# Substitutions in a minibinder against an Algoriella SEC-C motif-containing protein

The target was a SEC-C motif-containing protein from Algoriella, or possibly one domain of it: MNCPCCSGKPYENCCEPFHLAKENPENPEQLMRSRYTAFAKVLTDYLVETTHFSTQKLHDAKDIENWAKSNKWLKLEIVFAKDDKVRFRAFYQDQKGDIYEHDELSTFKKENGKWFYLDGEFY

The starting design was a 65-residue minibinder: LREFLEELERVGNPEFIERFERFRAKKFKTKTERNEAVYEFADIIAAGGHEELANLFKLNFLQFF

The two are predicted to dock like this:
């Protein structure tokens, strides 16, 4: 099946190795795609584990699970990825059928050889 | 969103209504700033004994991406 992150690759050849901890994302874009796919698949532990410790308390696992389950994840567009930043648009639909576009410039941080999501700015 | 607004009106607490209007009017630059405000207000709602309203608020206004 095509990966939910819209890379055009099958899930098993795109984000699955990261979700199974067989590999670590090599850059912020790979991490971003894997986190989007984790929302679509409700992989809550992965989302908590890939959030930088300094912001983790604002990312409660139960709230993440509820949010991910309450939405249908439609599309991810990567606008650009450079250095420690990714600009993206995520499209999703709530249970009432309303469609949202989330446009964010995300910042990531590399610690001990691994990338973590740090924070995002709204656009 | 509709469910939250209906429950907010049903509870009818003037302070909750005023705080929600302030929250809605504020322009947040970052997700950290927004989620901090969401958790702060949700805690106030829950402390007032309205856990369902607090959960509806979090569901509609937290963003984790």
């Amino acid at each position: 099946m095509n990966c939910p992150c819209c890379s055009g690759k099958p899930y098993e050849n795109c984000c699955e190795p990261f979700h199974l901890a067989k590999e670590n994302p090599e850059n912020p874009e790979q991490l971003m795609r894997s986190r989007y796919t984790a929302f679509a698949k409700v992989l809550t532990d992965y989302l908590v584990e890939t959030t930088h410790f300094s912001t983790q308390k604002l990312h409660d696992a139960k709230d993440i699970e509820n949010w991910a389950k309450s939405n249908k994840w439609l599309k991810l567009e990567i606008v650009f990825a450079k250095d420690d930043k990714v600009r993206f648009r995520a499209f999703y639909q709530d249970q009432k059928g309303d469609i949202y576009e989330h446009d964010e410039l995300s910042t990531f941080k590399k610690e001990n050889g691994k990338w973590f999501y740090l924070d995002g700015e709204f656009y | 969103l509709r469910e939250f607004l209906e429950e907010l009106e049903r509870v009818g607490n003037p302070e909750f209504i005023e705080r929600f209007e302030r929250f809605r009017a504020k322009k947040f630059k970052t997700k950290t700033e927004r989620n901090e405000a969401v958790y702060e207000f949700a805690d106030i709602i829950a402390a007032g004994g309205h856990e369902e309203l607090a959960n509806l608020f979090k569901l509609n206004f937290l963003q984790f991406f």

The target site combined helices carrying Phe39, Asp63 and Trp67, a loop including Leu58 to Asp60, and strands carrying His102, Tyr117 and Asp119 to Phe122. All structures and binding outcomes were computed, and none was measured. Each variant was made from the best design so far, called the baseline, and every substitution was in the binder.

## Lys31 to Val

Lys31 to Val was predicted to enhance affinity greatly. The starting design could not be placed reliably on the target, so there were no old contacts to compare. Val31, in helix 3, formed a backbone-to-backbone hydrogen bond with target Gly120 and rested against Gly120 and Phe122. A compact side chain plausibly suited this close approach. The variant became the baseline.

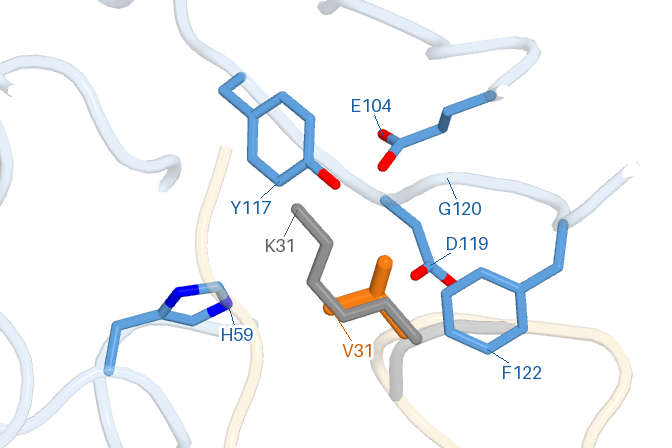
Lys31 to Val, with the old side chain gray, the new one orange, and target residues including Gly120 and Phe122 blue. Dashes in these pictures mark polar contacts in a single prediction; the text goes by what most predictions agree on, which may be fewer bonds.

## Glu36 to Tyr and Tyr39 to Glu

With Glu36 to Tyr and Tyr39 to Glu, predicted affinity sank far below the baseline. Both residues at position 36 touched target Leu58. Tyr39, also in helix 3, had lain against target Leu58 and hydrogen-bonded to Asp63 and the Asp60 backbone. Glu39 lost those contacts and brought a negative charge near Asp63, making it the likelier cause. Neither substitution was kept.

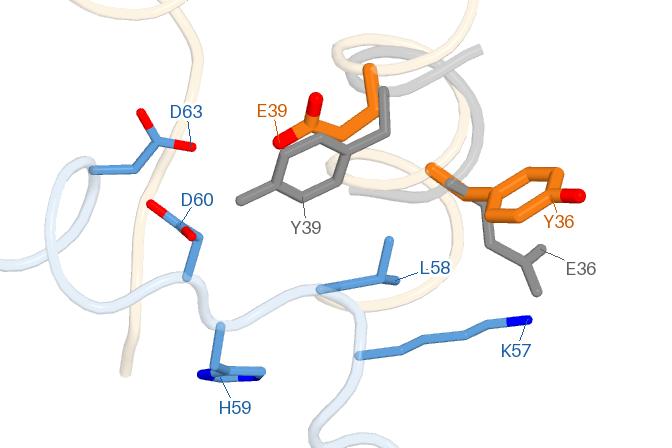
Glu36 to Tyr and Tyr39 to Glu beside target Leu58, Asp60 and Asp63.

## Arg2 to Gln and Val31 to Lys

The variant with Arg2 to Gln and Val31 to Lys was modelled as a much poorer binder and was discarded. Gln2 removed a positive charge near target Lys96. Lys31 kept the bond to target Gly120 and added a salt bridge to Glu104 and a hydrogen bond to Tyr117. However, valine's packing disappeared, as did the bonds from binder Asn35 and Tyr39 to the target loop. The long lysine may have displaced helix 3.

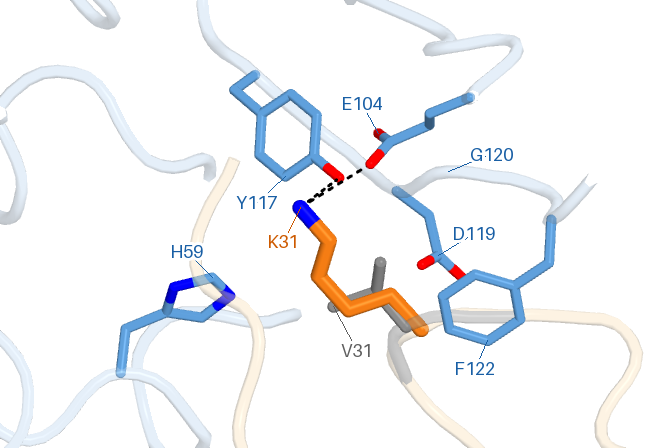
Val31 to Lys near target Glu104, Tyr117 and Gly120.

## Arg24 to Ile and Arg34 to Leu

With Arg24 to Ile and Arg34 to Leu, the design was predicted to bind more strongly than the baseline. Position 24, in helix 2, had no lasting target contact either way. Leu34 lay against target Phe122 as arginine had, and binder Gln63 now reached that ring too. A nonpolar neighbour may suit Phe122, although the substitutions were not tested separately. Both were carried forward.

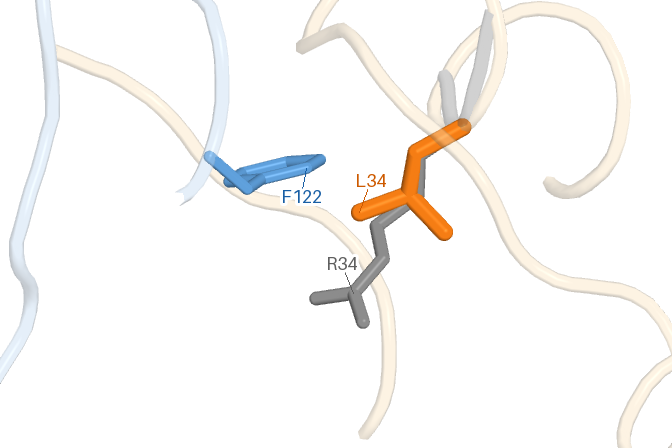
Arg34 to Leu beside target Phe122.

## Ala46 to Ile and Gln63 to Arg

Ala46 to Ile with Gln63 to Arg was computed to be an affinity-enhancing change. Position 46 stayed out of steady contact with the target. In the binder's C-terminal loop, Gln63 had touched target Phe122 and hydrogen-bonded to His102. Arg63 gave up that bond but lay against Trp67, His102 and Phe122. Arginine's flat, charged end often pairs well with aromatic rings, which may have contributed. Both substitutions joined the baseline.

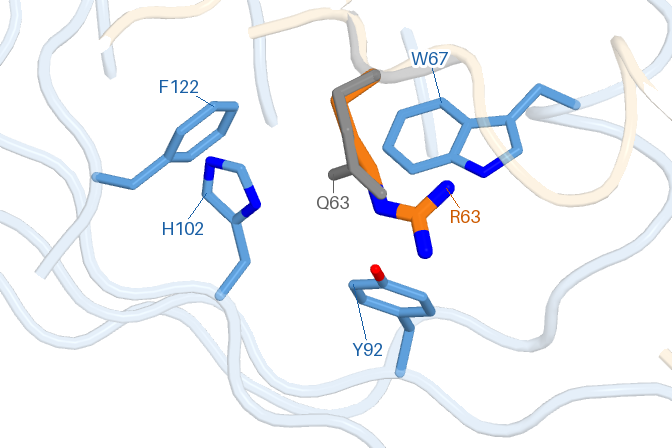
Gln63 to Arg among target Trp67, His102 and Phe122.

## Pro14 to Arg

After Pro14 to Arg, expected affinity stayed about level with the baseline. Neither residue at this helix 2 position made a persistent target contact, consistent with the neutral result. Pro14 was retained.

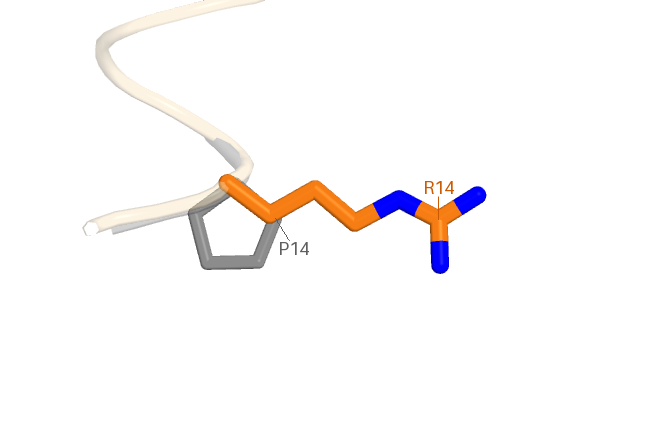
Pro14 to Arg, with no target residue near enough to draw.

## Leu34 to Tyr and Arg63 to Gln

Leu34 to Tyr with Arg63 to Gln gave a severely compromised binder in the prediction. Tyr34 still touched target Phe122, while Gln63 regained its bond to His102 but left Trp67. Binder Asn35 and Tyr39 lost their bonds to the target loop, suggesting that the bulkier residue 34 shifted helix 3, though removing Arg63 may also have mattered. The baseline stood.

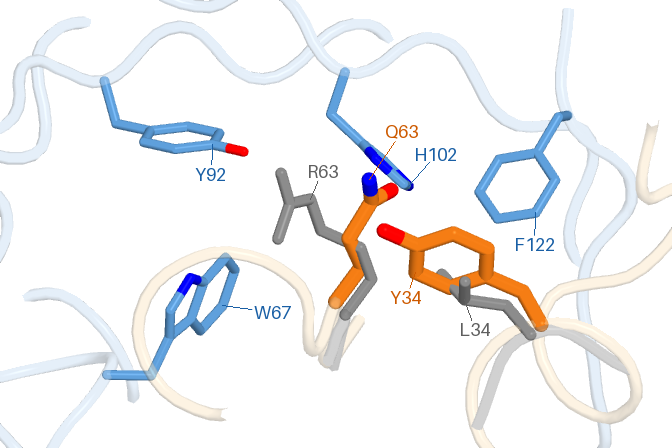
Leu34 to Tyr and Arg63 to Gln near target Trp67, His102 and Phe122.

## Val31 to Ala and Leu34 to Tyr

With Val31 to Ala and Leu34 to Tyr, the design was predicted to bind far more weakly and was dropped. Ala31 kept the backbone bond to target Gly120 but no longer nestled against that residue. Tyr34 touched target Phe122, and the same two loop bonds vanished again. This repetition cast suspicion on Tyr34 without isolating it.

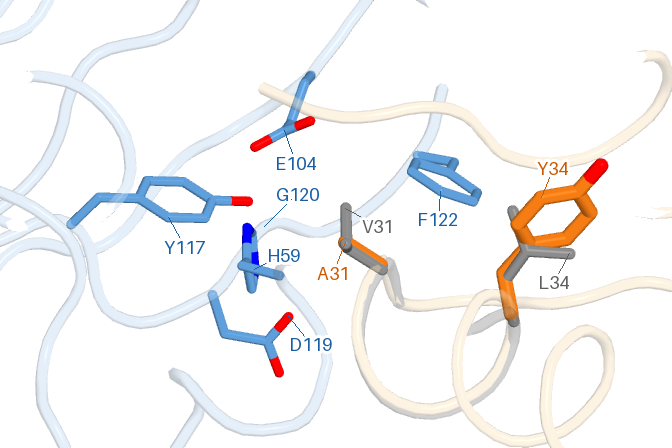
Val31 to Ala and Leu34 to Tyr beside target Gly120 and Phe122.

## Phe64 to Tyr

Phe64 to Tyr sharply reduced computed affinity. In the binder's terminal loop, Phe64 had sat among target Phe39, His59, Asp63, Ile64 and Trp67. Tyr64 kept all these neighbours and added hydrogen bonds to target Arg35 and the Asp63 backbone, so the contacts did not explain the loss. Burying a hydroxyl may have been costly. Phe64 stayed.

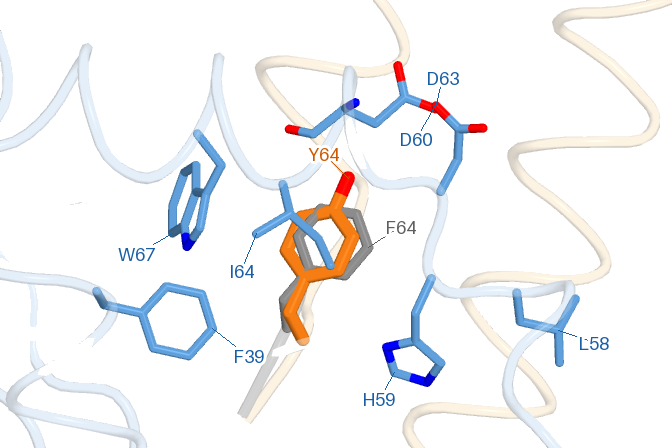
Phe64 to Tyr among target Phe39, His59, Ile64 and Trp67.

## Asn35 to Lys

With Asn35 to Lys, predicted affinity fell far below the baseline. Asn35, in helix 3, had hydrogen-bonded to the backbone of target Leu58. Lysine touched Leu58 but bonded to His59 instead, and binder Tyr39 lost its bond to target Asp60. The longer, charged side chain apparently fitted this loop less well, and it was not kept.

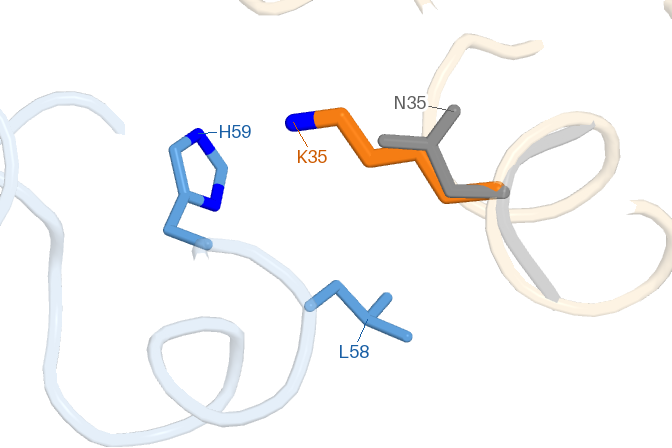
Asn35 to Lys beside target Leu58 and His59.

## Val31 to Pro and Arg63 to Pro

The variant with Val31 to Pro and Arg63 to Pro was modelled as a far weaker binder. Proline has no backbone NH to donate, and Pro31 lost the hydrogen bond to target Gly120 despite preserving the packing. Pro63 touched target Trp67 and His102 but no longer Phe122. Either loss could have mattered, and both prolines were rejected.

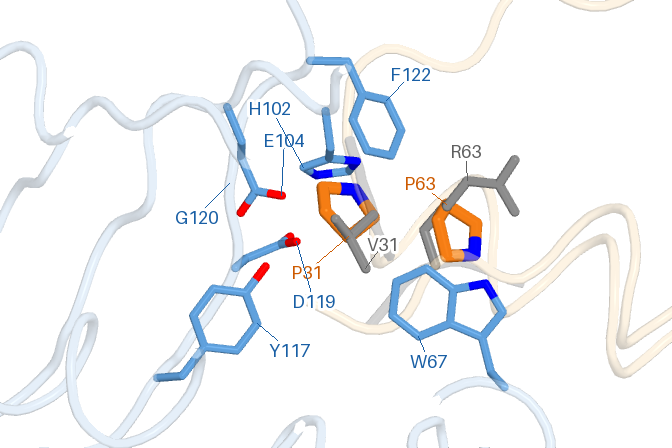
Val31 to Pro and Arg63 to Pro near target Trp67, Gly120 and Phe122.

## Val31 to Ser and Phe57 to Tyr

With Val31 to Ser and Phe57 to Tyr, the design was expected to bind about as strongly as the baseline, which remained unchanged. Position 57, in helix 4, made no stable target contact. Ser31 kept the backbone bond to target Gly120 and added hydrogen bonds to Tyr117, Asp119 and Gly120. These polar contacts may have offset its reduced packing.

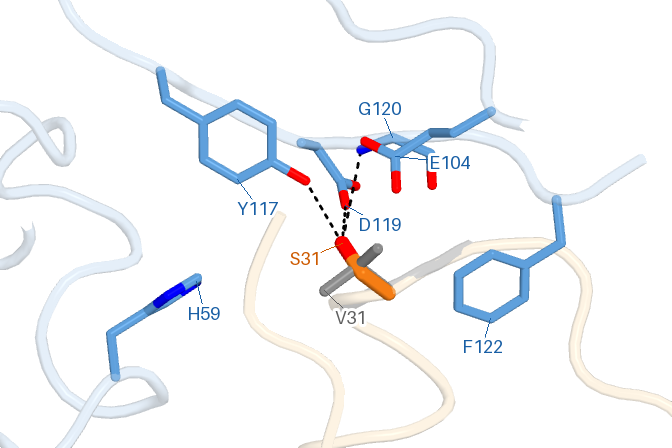
Val31 to Ser near target Tyr117, Asp119 and Gly120.

## Phe28 to Tyr and Tyr39 to Arg

Phe28 to Tyr with Tyr39 to Arg was predicted to be strongly affinity-reducing. Loop residue 28 only grazed target Phe122 in either form. Arg39 made a salt bridge with target Asp63 and bonded to the Leu58 backbone, but tyrosine's bond to Asp60 was gone, as was binder Asn35's bond to Leu58. A complementary charge seemingly could not replace tyrosine's fit. Neither substitution was kept.

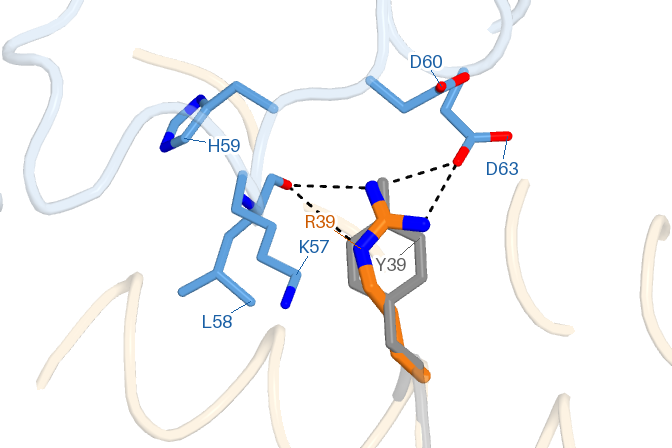
Tyr39 to Arg beside target Leu58, Asp60 and Asp63.

## Lys58 to Tyr and Leu62 to Tyr

After Lys58 to Tyr and Leu62 to Tyr, computed affinity dropped far below the baseline. Tyr58, in helix 4, still touched target Asp63 but lacked lysine's salt bridge. Tyr62 reached beyond Asp63 to target His59 and Trp67, and binder Phe64 changed some neighbours. Lost charge pairing, crowding or both may have been responsible. The pair was discarded.

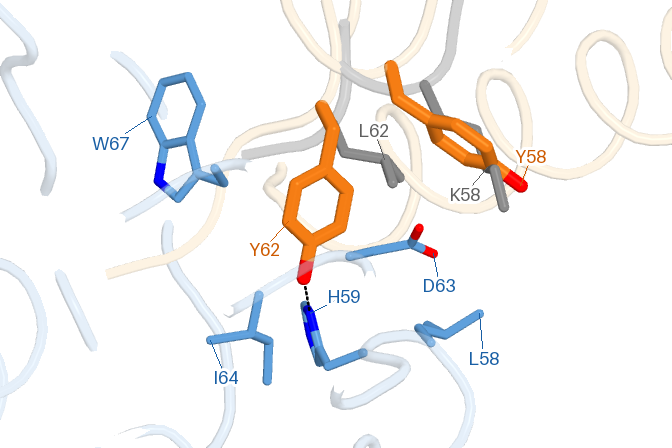
Lys58 to Tyr and Leu62 to Tyr near target His59, Asp63 and Trp67.

## Leu62 to Ala

Leu62 to Ala gave an improved binder in the prediction. This loop leucine had pressed against target Asp63, whereas alanine only brushed Trp67. Binder Leu59 gained contact with target Trp67, binder Tyr39 with Asp60, and the backbone bond to target Arg35 passed from binder Phe65 to Phe64. Removing nonpolar bulk beside an acidic group may have let the neighbours settle. Ala62 entered the baseline.

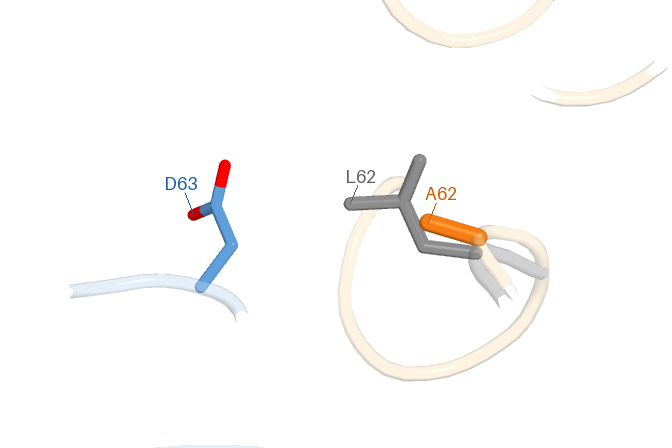
Leu62 to Ala beside target Asp63.

## Asn35 to His

With Asn35 to His, the design was predicted to bind about as well as the baseline. Like asparagine, histidine touched target Leu58 and hydrogen-bonded to its backbone. Lysine had lost that bond, which supports the inference that it mattered. Asn35 was retained.

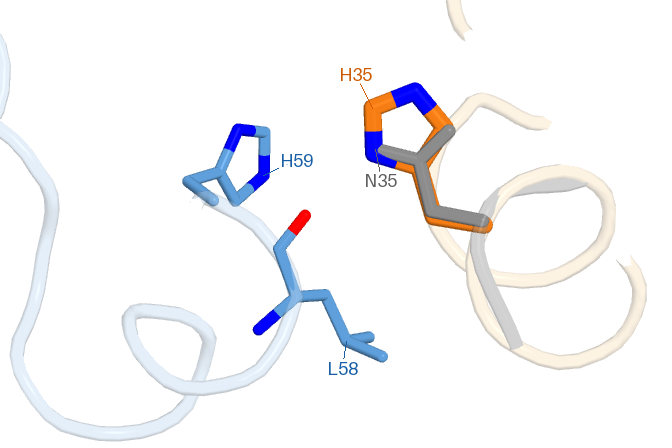
Asn35 to His beside target Leu58 and His59.

## The resulting design and what the predictions favor

The best design overall was: LREFLEELERVGNPEFIERFERFIAKKFKTVTELNEAVYEFADIIIAGGHEELANLFKLNFARFF

It carried Arg24 to Ile, Lys31 to Val, Arg34 to Leu, Ala46 to Ile, Leu62 to Ala and Gln63 to Arg. Its interface was modelled with confidence, and its predicted binding was far better than the starting design's.

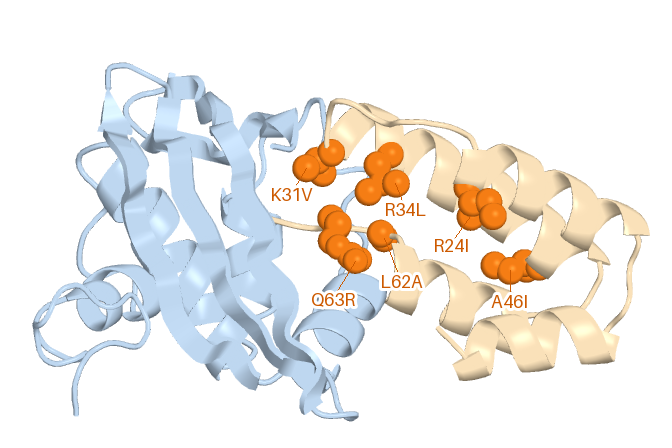
The whole complex, with the target pale blue, the binder pale orange and side chains that differ from the start as orange spheres.

The predictions favor a binder whose helix 3 meets the target's backbone at both the Gly120 strand and the Leu58 loop. That means a compact residue with a backbone NH at binder position 31, such as valine or perhaps serine, with leucine at 34, asparagine or histidine at 35, and tyrosine at 39.

Near the binder's C terminus, they favor lysine at 58 opposite target Asp63, a small residue at 62, arginine at 63 against the target's aromatic rings, and phenylalanine at 64. Binder Phe65 also sat in a largely aromatic pocket, but was never varied.

They disfavor lysine at binder positions 31 and 35 and tyrosine at 64. Paired substitutions argue, less directly, against either charge at 39, proline at 31 or 63, and tyrosine at 34, 58 or 62. An added salt bridge or hydrogen bond did not ensure better predicted binding, particularly when bonds to the target's backbone were lost in exchange.